Client: Which surface of the bacterial transcriptional repressor KorC does this nanobody cover?

Consultant: A patch made of KorC's N-terminal stretch, its C-terminal tail and parts of the nearby helices. All structures and binding outcomes here are computed predictions, not measurements.

Client: Here is the target: MTNDANIRLECLKPAERWAQPSGEEVREVLRLAGLTGGKAAKVLGLGPKGDRTIRRWVGEDTPIPYAAWALLCDYAGLGLIWKEV

And the starting nanobody, numbered sequentially: QVQLAESGGGLVQAGGSLRLSCAASGRTFINPEMGWFRQAPGKERDFVAGINILRGKTYYADSVKGRFTITRDNYKNTLYLQMDSLKPEDTAVYYCKGVYVNPYSDEEFDVWGQGTLVTVSS

Folding the sequences together gives this model.
């Protein structure tokens, strides 16, 4: 069941109801956004070692912060997960 | 609100090709799925092709498999339908559909474009 979705809808929620994405989901949102790790680091303003930070999120060494995930979702065309309408 | 606008329809001879575009405005809602439907005169609106973005999968009606290709430019929020080897029976008004989810209320809703006419002459 969970293996059918590349990105779970639970990851596309406001911060208070948000499920932490897996490293595989981080990899997928980068793919949908058309961003390499280097480009993602630049867009997210992560500084000179930002590509290492991206790899640690993908490798699940550290959890991706909500704000970073939300921006990647916007680049991926998934919508604005934080924005109340 | 989300609005969908189709373009790229027209008159083409059998065997020809057309590419339809569907531009989405309003990016606030989560958009897990998009698709194309068509309605020939006097007939019901029929599924043509769909893309499930969260599953990374595309789907086609049997009548168009191998001839039509659905793609999406994710950053531009634009859906495309490449139609090759067109036949007179492909003549229809083509509609873009998006499935959207409000991330706060979990409400799911559909949005339809106004349609673009494709006429395939023999």
């Amino acid at each position: 069941m969970t293996n059918d979705a590349n990105i779970r809808l639970e990851c596309l929620k406001p911060a208070e109801r948000w499920a932490q994405p897996s490293g595989e989901e981080v990899r997928e949102v980068l793919r949908l956004a058309g961003l390499t790790g280097g480009k993602a680091a630049k867009v997210l303003g992560l500084g000179p070692k930002g590509d290492r930070t991206i790899r640690r999120w993908v490798g699940e060494d550290t959890p991706i912060p909500y704000a970073a995930w939300a921006l990647l979702c916007d680049y991926a065309g998934l919508g604005l997960i934080w924005k109340e309408v | 609100q989300v609005q969908l606008a189709e373009s790229g329809g027209g008159l083409v001879q059998a065997g020809g090709s057309l590419r339809l575009s569907c531009a989405a405005s309003g990016r606030t809602f989560i958009n897990p799925e998009m698709g194309w439907f068509r309605q020939a005169p006097g007939k019901e609106r029929d599924f043509v092709a769909g893309i499930n973005i969260l599953r990374g999968k595309t789907y086609y009606a049997d009548s168009v498999k191998g001839r039509f290709t659905i793609t999406r430019d994710n950053y531009k929020n634009t859906l495309y339908l490449q139609m090759d080897s067109l036949k007179p029976e492909d003549t229809a008004v083509y509609y873009c559909k998006g499935v959207y989810v409000n991330p706060y209320s979990d409400e799911e809703f559909d949005v339809w474009g106004q349609g673009t006419l494709v006429t395939v002459s023999s």

If G56T were the only difference from this first lead, would predicted binding stay the same?

Consultant: No, it would fall sharply. G56 in CDR2 only grazes target N6, yet the threonine mutant has no reliable pose. The loop may need glycine's small size or backbone freedom.

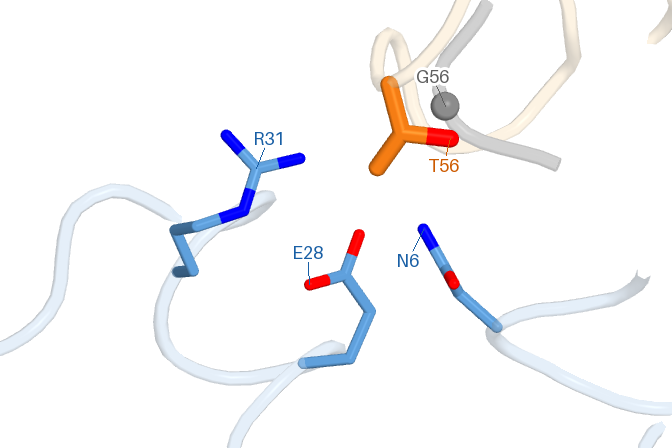
G56T overlaid on the earlier pose near target N6, E28 and R31, with the old side chain gray, the new one orange and target residues blue. In every panel, a dashed line is a polar contact in that particular model; only those that persist from model to model count as bonds in the text.

Client: How does T28D+R55M+Y104E fare against the current lead?

Consultant: Far worse in the prediction, with no convincing pose. The swaps replace T28, which rests on target L80, R55, which forms a salt bridge with target D4, and Y104, which lies against target P14, K83 and E84. No single swap can be blamed.

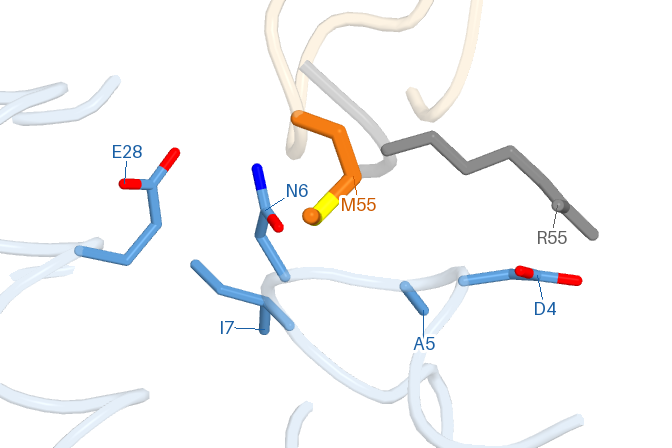
R55M overlaid on the earlier pose near target D4, N6 and E28.

Client: Verdict on T28W+N31W+D106Y?

Consultant: Predicted to be strongly detrimental, and the pose becomes uncertain. Tryptophans may crowd CDR1 where it meets target L78 and L80, while tyrosine cannot keep D106's salt bridges to target K13 and R17.

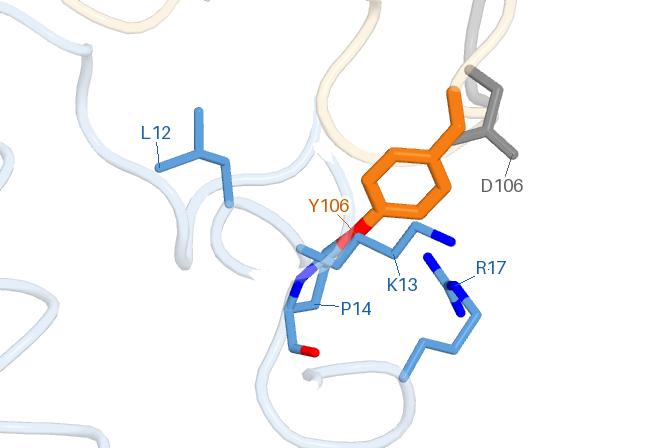
D106Y beside target K13, P14 and R17.

Client: With P103N alone, would predicted binding stay the same?

Consultant: No, it would increase. This CDR3 position keeps its backbone hydrogen bond to target R17. Asparagine adds contact with target P14 and hydrogen bonds to the backbone of target L12 and I81, so it probably helps by supplying polar groups that proline lacks. Binder T28 also gains contact with target V85. This mutant becomes the current lead.

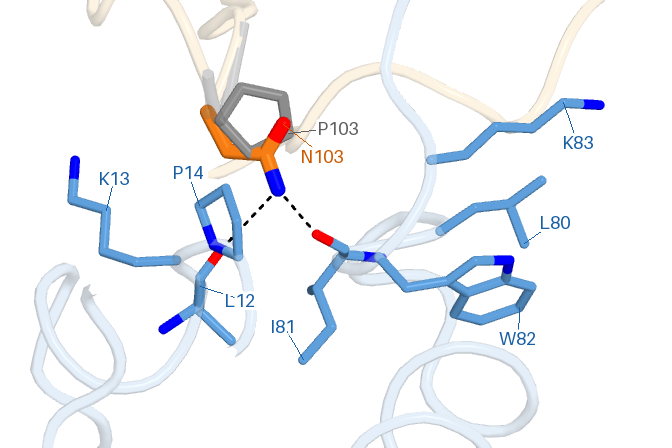
P103N beside target L12, P14 and I81.

Client: How does I30M+L54V+Y104F compare?

Consultant: It is predicted to fare far worse, with no dependable pose. I30 sits against target L12 and I81, and L54 against target I7 and L12, so both swaps reshape hydrophobic contacts. Phenylalanine also lacks the hydroxyl through which Y104 bonds to the backbone of target W82. Any of these could matter.

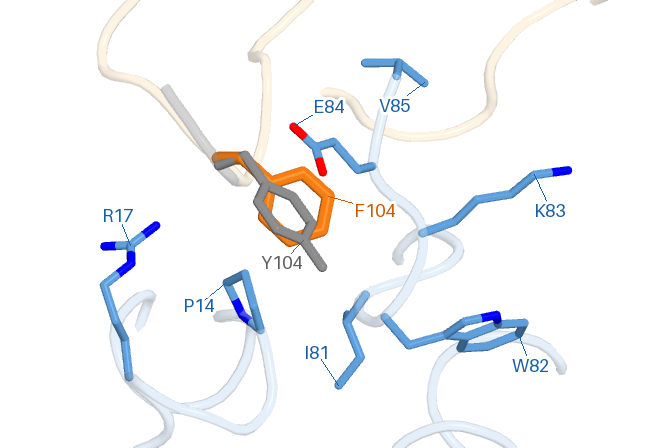
Y104F overlaid on the earlier pose near target P14, W82, K83 and E84.

Client: Verdict on T28S+N103H+S105T?

Consultant: Beneficial in the model, so all three carry forward. H103 gives up asparagine's bond to target L12, but hydrogen-bonds to the backbone of target L80, I81 and K83, and nestles against P14, I81 and V85. S28 keeps its backbone bond to target L80 while shedding contact with K83 and V85. Position 105 makes no lasting contact either way, and Y104 loses its bond to target R17. Histidine is a plausible contributor, though it is not isolated.

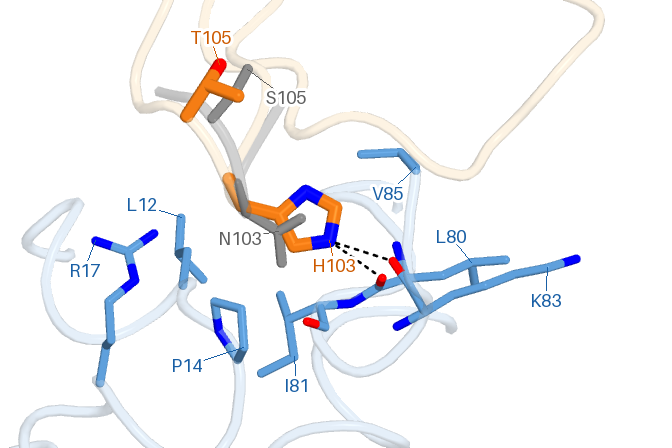
N103H+S105T, with target P14, L80, I81, K83 and V85.

Client: If R55G were the only change, would predicted binding hold?

Consultant: No, it would drop steeply, leaving no trustworthy pose. In the current lead, this CDR2 arginine hydrogen-bonds to target T2 and pairs with D4. Glycine can do neither, which may explain the loss in this setting.

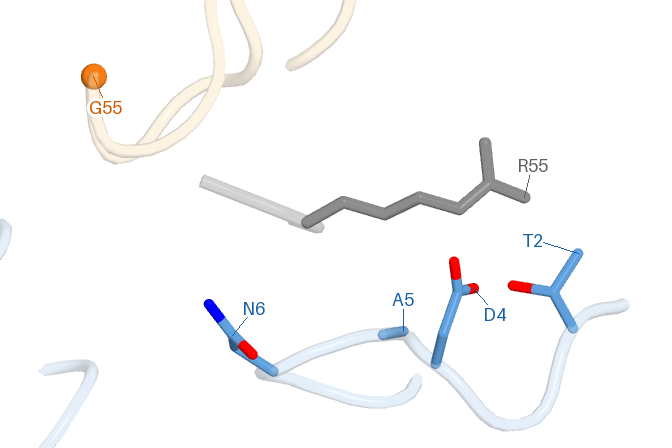
R55G overlaid on the earlier pose near target T2, D4 and N6.

Client: How does S28T+V99G+N102G fare?

Consultant: Far worse, by prediction, and without a settled pose. The contacts explain little: threonine served at 28 earlier, V99 has no steady target contact, and N102 just brushes target V85. Two new glycines might loosen CDR3.

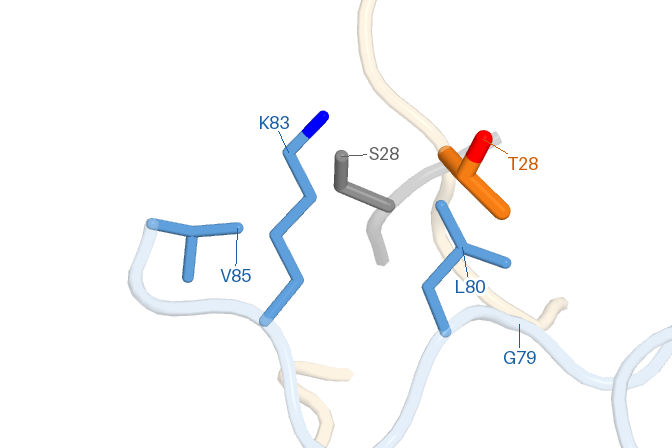
S28T overlaid on the earlier pose near target L80, K83 and V85.

Client: Verdict on R27E+I30L+L54S?

Consultant: Strongly detrimental in the prediction, with no credible pose. R27 in CDR1 forms a salt bridge with target D74, which glutamate would be expected to repel. Leucine reshapes position 30, and serine removes the hydrophobic bulk facing target I7, L9 and L12. Their effects cannot be separated.

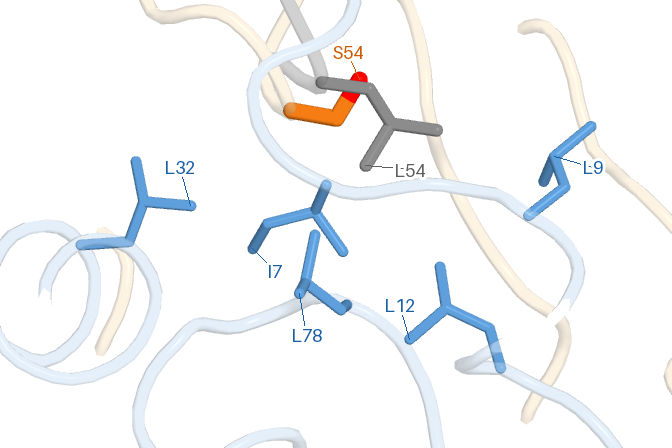
L54S overlaid on the earlier pose near target I7, L9 and L12.

Client: Would L54I+R55G+E108V leave predicted binding unchanged?

Consultant: No, it would rise, making this the current lead. I54 keeps the backbone bonds to target N6 and I7, and its side chain now meets A5 and L9 instead of I7, L9 and L12. G55 loses target T2 and D4 but retains the backbone bond to N6. Position 108 has no steady contact before or after. Elsewhere, binder R72 settles against target G77, and Y104 regains its bond to target R17.

R55G alone is predicted to be very harmful, so its effect depends on the accompanying swaps. Perhaps isoleucine and glycine together seat CDR2 differently, though E108V could contribute indirectly.

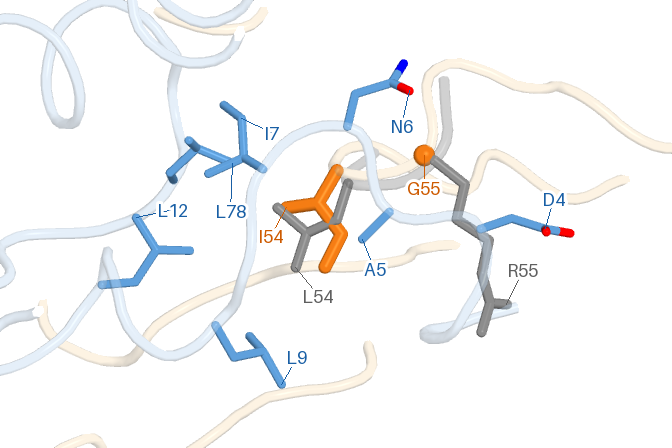
L54I+R55G beside target D4, A5, N6, I7, L9 and L12.

Client: How does I30L+K57H+H103F compare?

Consultant: It is predicted to fare far worse, and no firm pose emerges. Phenylalanine cannot make H103's side-chain hydrogen bonds to the target's tail. Leucine may fit target L12, G79 and I81 less well than I30 does, while K57 only skims target D4. The cause stays unresolved.

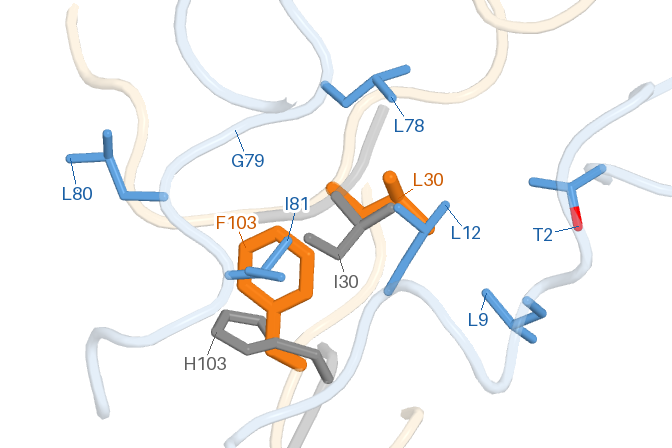
H103F and I30L, with target L12, G79, L80 and I81.

Client: Verdict on N31S?

Consultant: Predicted to be strongly detrimental. N31 makes a backbone-to-backbone hydrogen bond with target L78, whereas serine holds no steady contact. The backbone bond to target L80 passes from binder S28 to R27, I30 loses target I81, and I53 loses target L32. Asparagine may therefore support the loop shape that lines up these contacts.

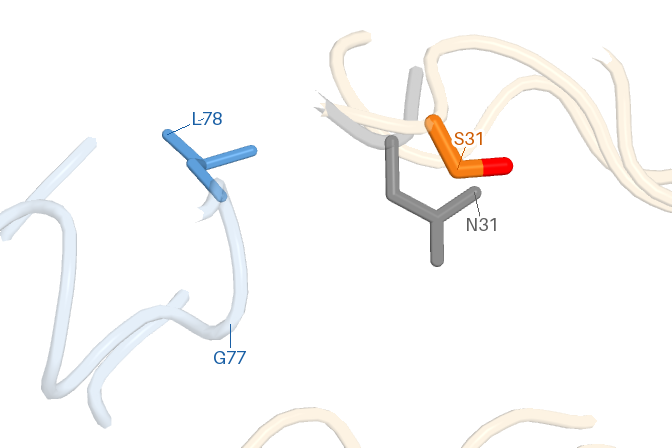
N31S beside target G77 and L78.

Client: With R27W+I54Q+G56K, would predicted binding stay the same?

Consultant: No, it would decrease greatly, with no reliable pose. Tryptophan forfeits the salt bridge to target D74, and glutamine brings a polar group toward target A5 and L9. Lysine adds bulk and positive charge near target R31. Each is a possible cause.

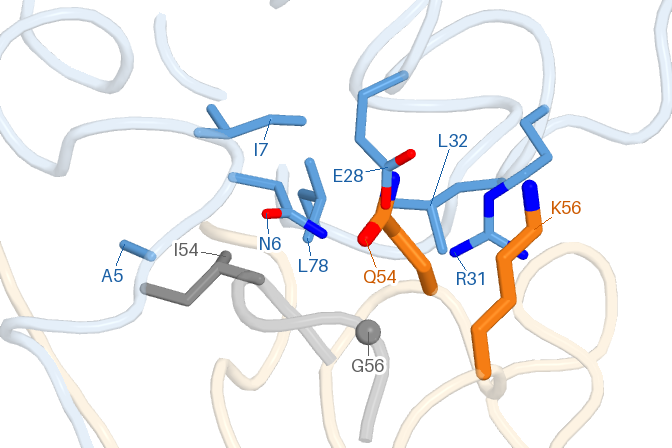
I54Q and G56K overlaid on the earlier pose near target A5, N6, E28 and R31.

Client: How does I54T fare?

Consultant: Far worse in the model, which finds no convincing pose. Threonine branches like isoleucine but is shorter and polar, so it probably serves the nonpolar patch at target A5 and L9 poorly. That fits the losing mutants carrying valine, serine or glutamine here.

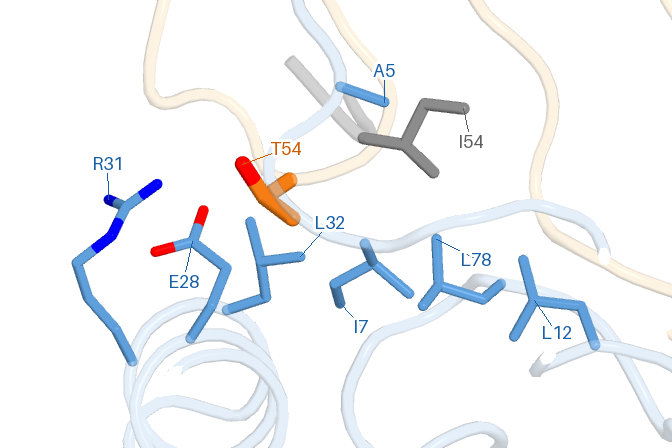
I54T overlaid on the earlier pose near target A5, I7 and L12.

Client: Verdict on H103W?

Consultant: Strongly detrimental, as predicted binding goes, and the pose is uncertain. Tryptophan can donate a hydrogen bond, but it is probably too large to sit among target P14, I81 and V85 and reach the backbone as histidine does.

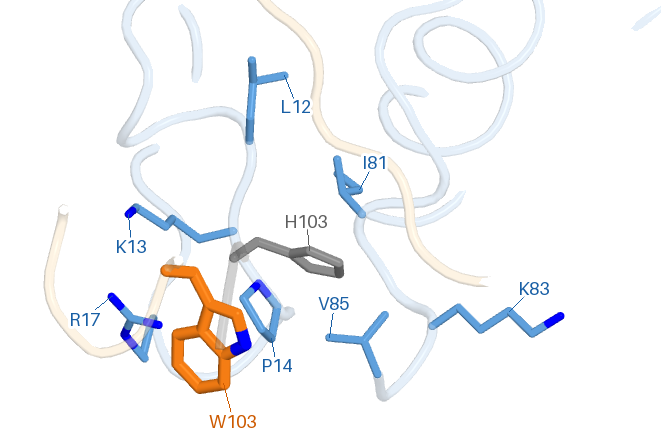
H103W beside target P14, I81, K83 and V85.

Client: If N102Y were the only difference, would predicted binding hold?

Consultant: No, it would decrease. Where N102 only brushes target V85, tyrosine leans on it and hydrogen-bonds to its backbone. But H103 loses its own contact with V85, and the backbone bond to target L80 shifts from binder S28 to R27. The new contact seems to come at the expense of existing ones.

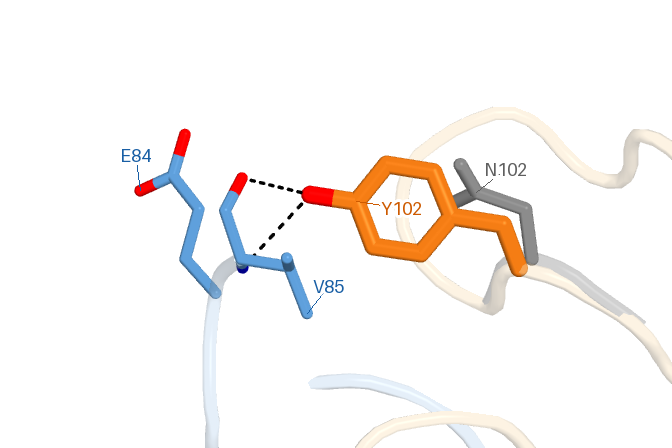
N102Y beside target E84 and V85.

Client: Which design comes out best overall?

Consultant: The one carrying T28S+L54I+R55G+P103H+S105T+E108V. It has a confidently modelled interface and is predicted to bind far better than the start: QVQLAESGGGLVQAGGSLRLSCAASGRSFINPEMGWFRQAPGKERDFVAGINIIGGKTYYADSVKGRFTITRDNYKNTLYLQMDSLKPEDTAVYYCKGVYVNHYTDEVFDVWGQGTLVTVSS

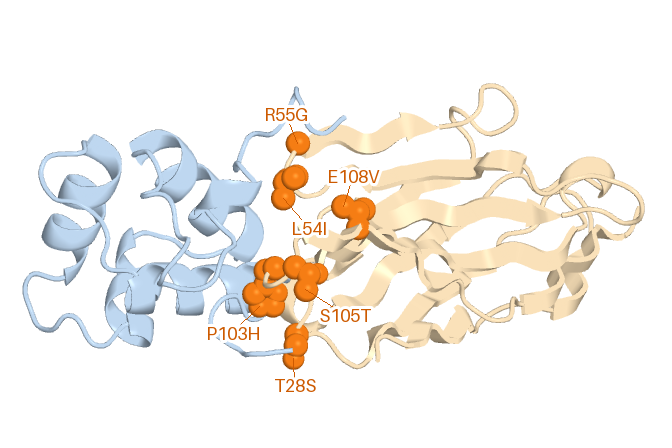
The whole final complex, with the target pale blue, the binder pale orange and side chains that differ from the start as orange spheres.

Client: What does this target want from a binder?

Consultant: The predictions favor hydrogen bonds to its backbone, flanked by well-fitted hydrophobic side chains. In CDR1, that means serine or threonine at 28 and N31 along target L80 and L78, with I30 against target L12 and I81. In CDR2, they favor leucine or isoleucine at 54 and glycine at 56. In CDR3, they favor a modest-sized hydrogen-bonding residue at 103, histidine in the best design, beside Y104.

The best design also keeps salt bridges from R27 to target D74 and from D106 to target K13 and R17. Those residues, like I30 and Y104, are only changed alongside others, so their individual worth is less certain. Framework R72, N74 and Y75 add contacts but go untested.

The predictions argue against small or polar residues at 54, serine at 31, large aromatics at 102 or 103, and glycine at 55 without its accompanying swaps.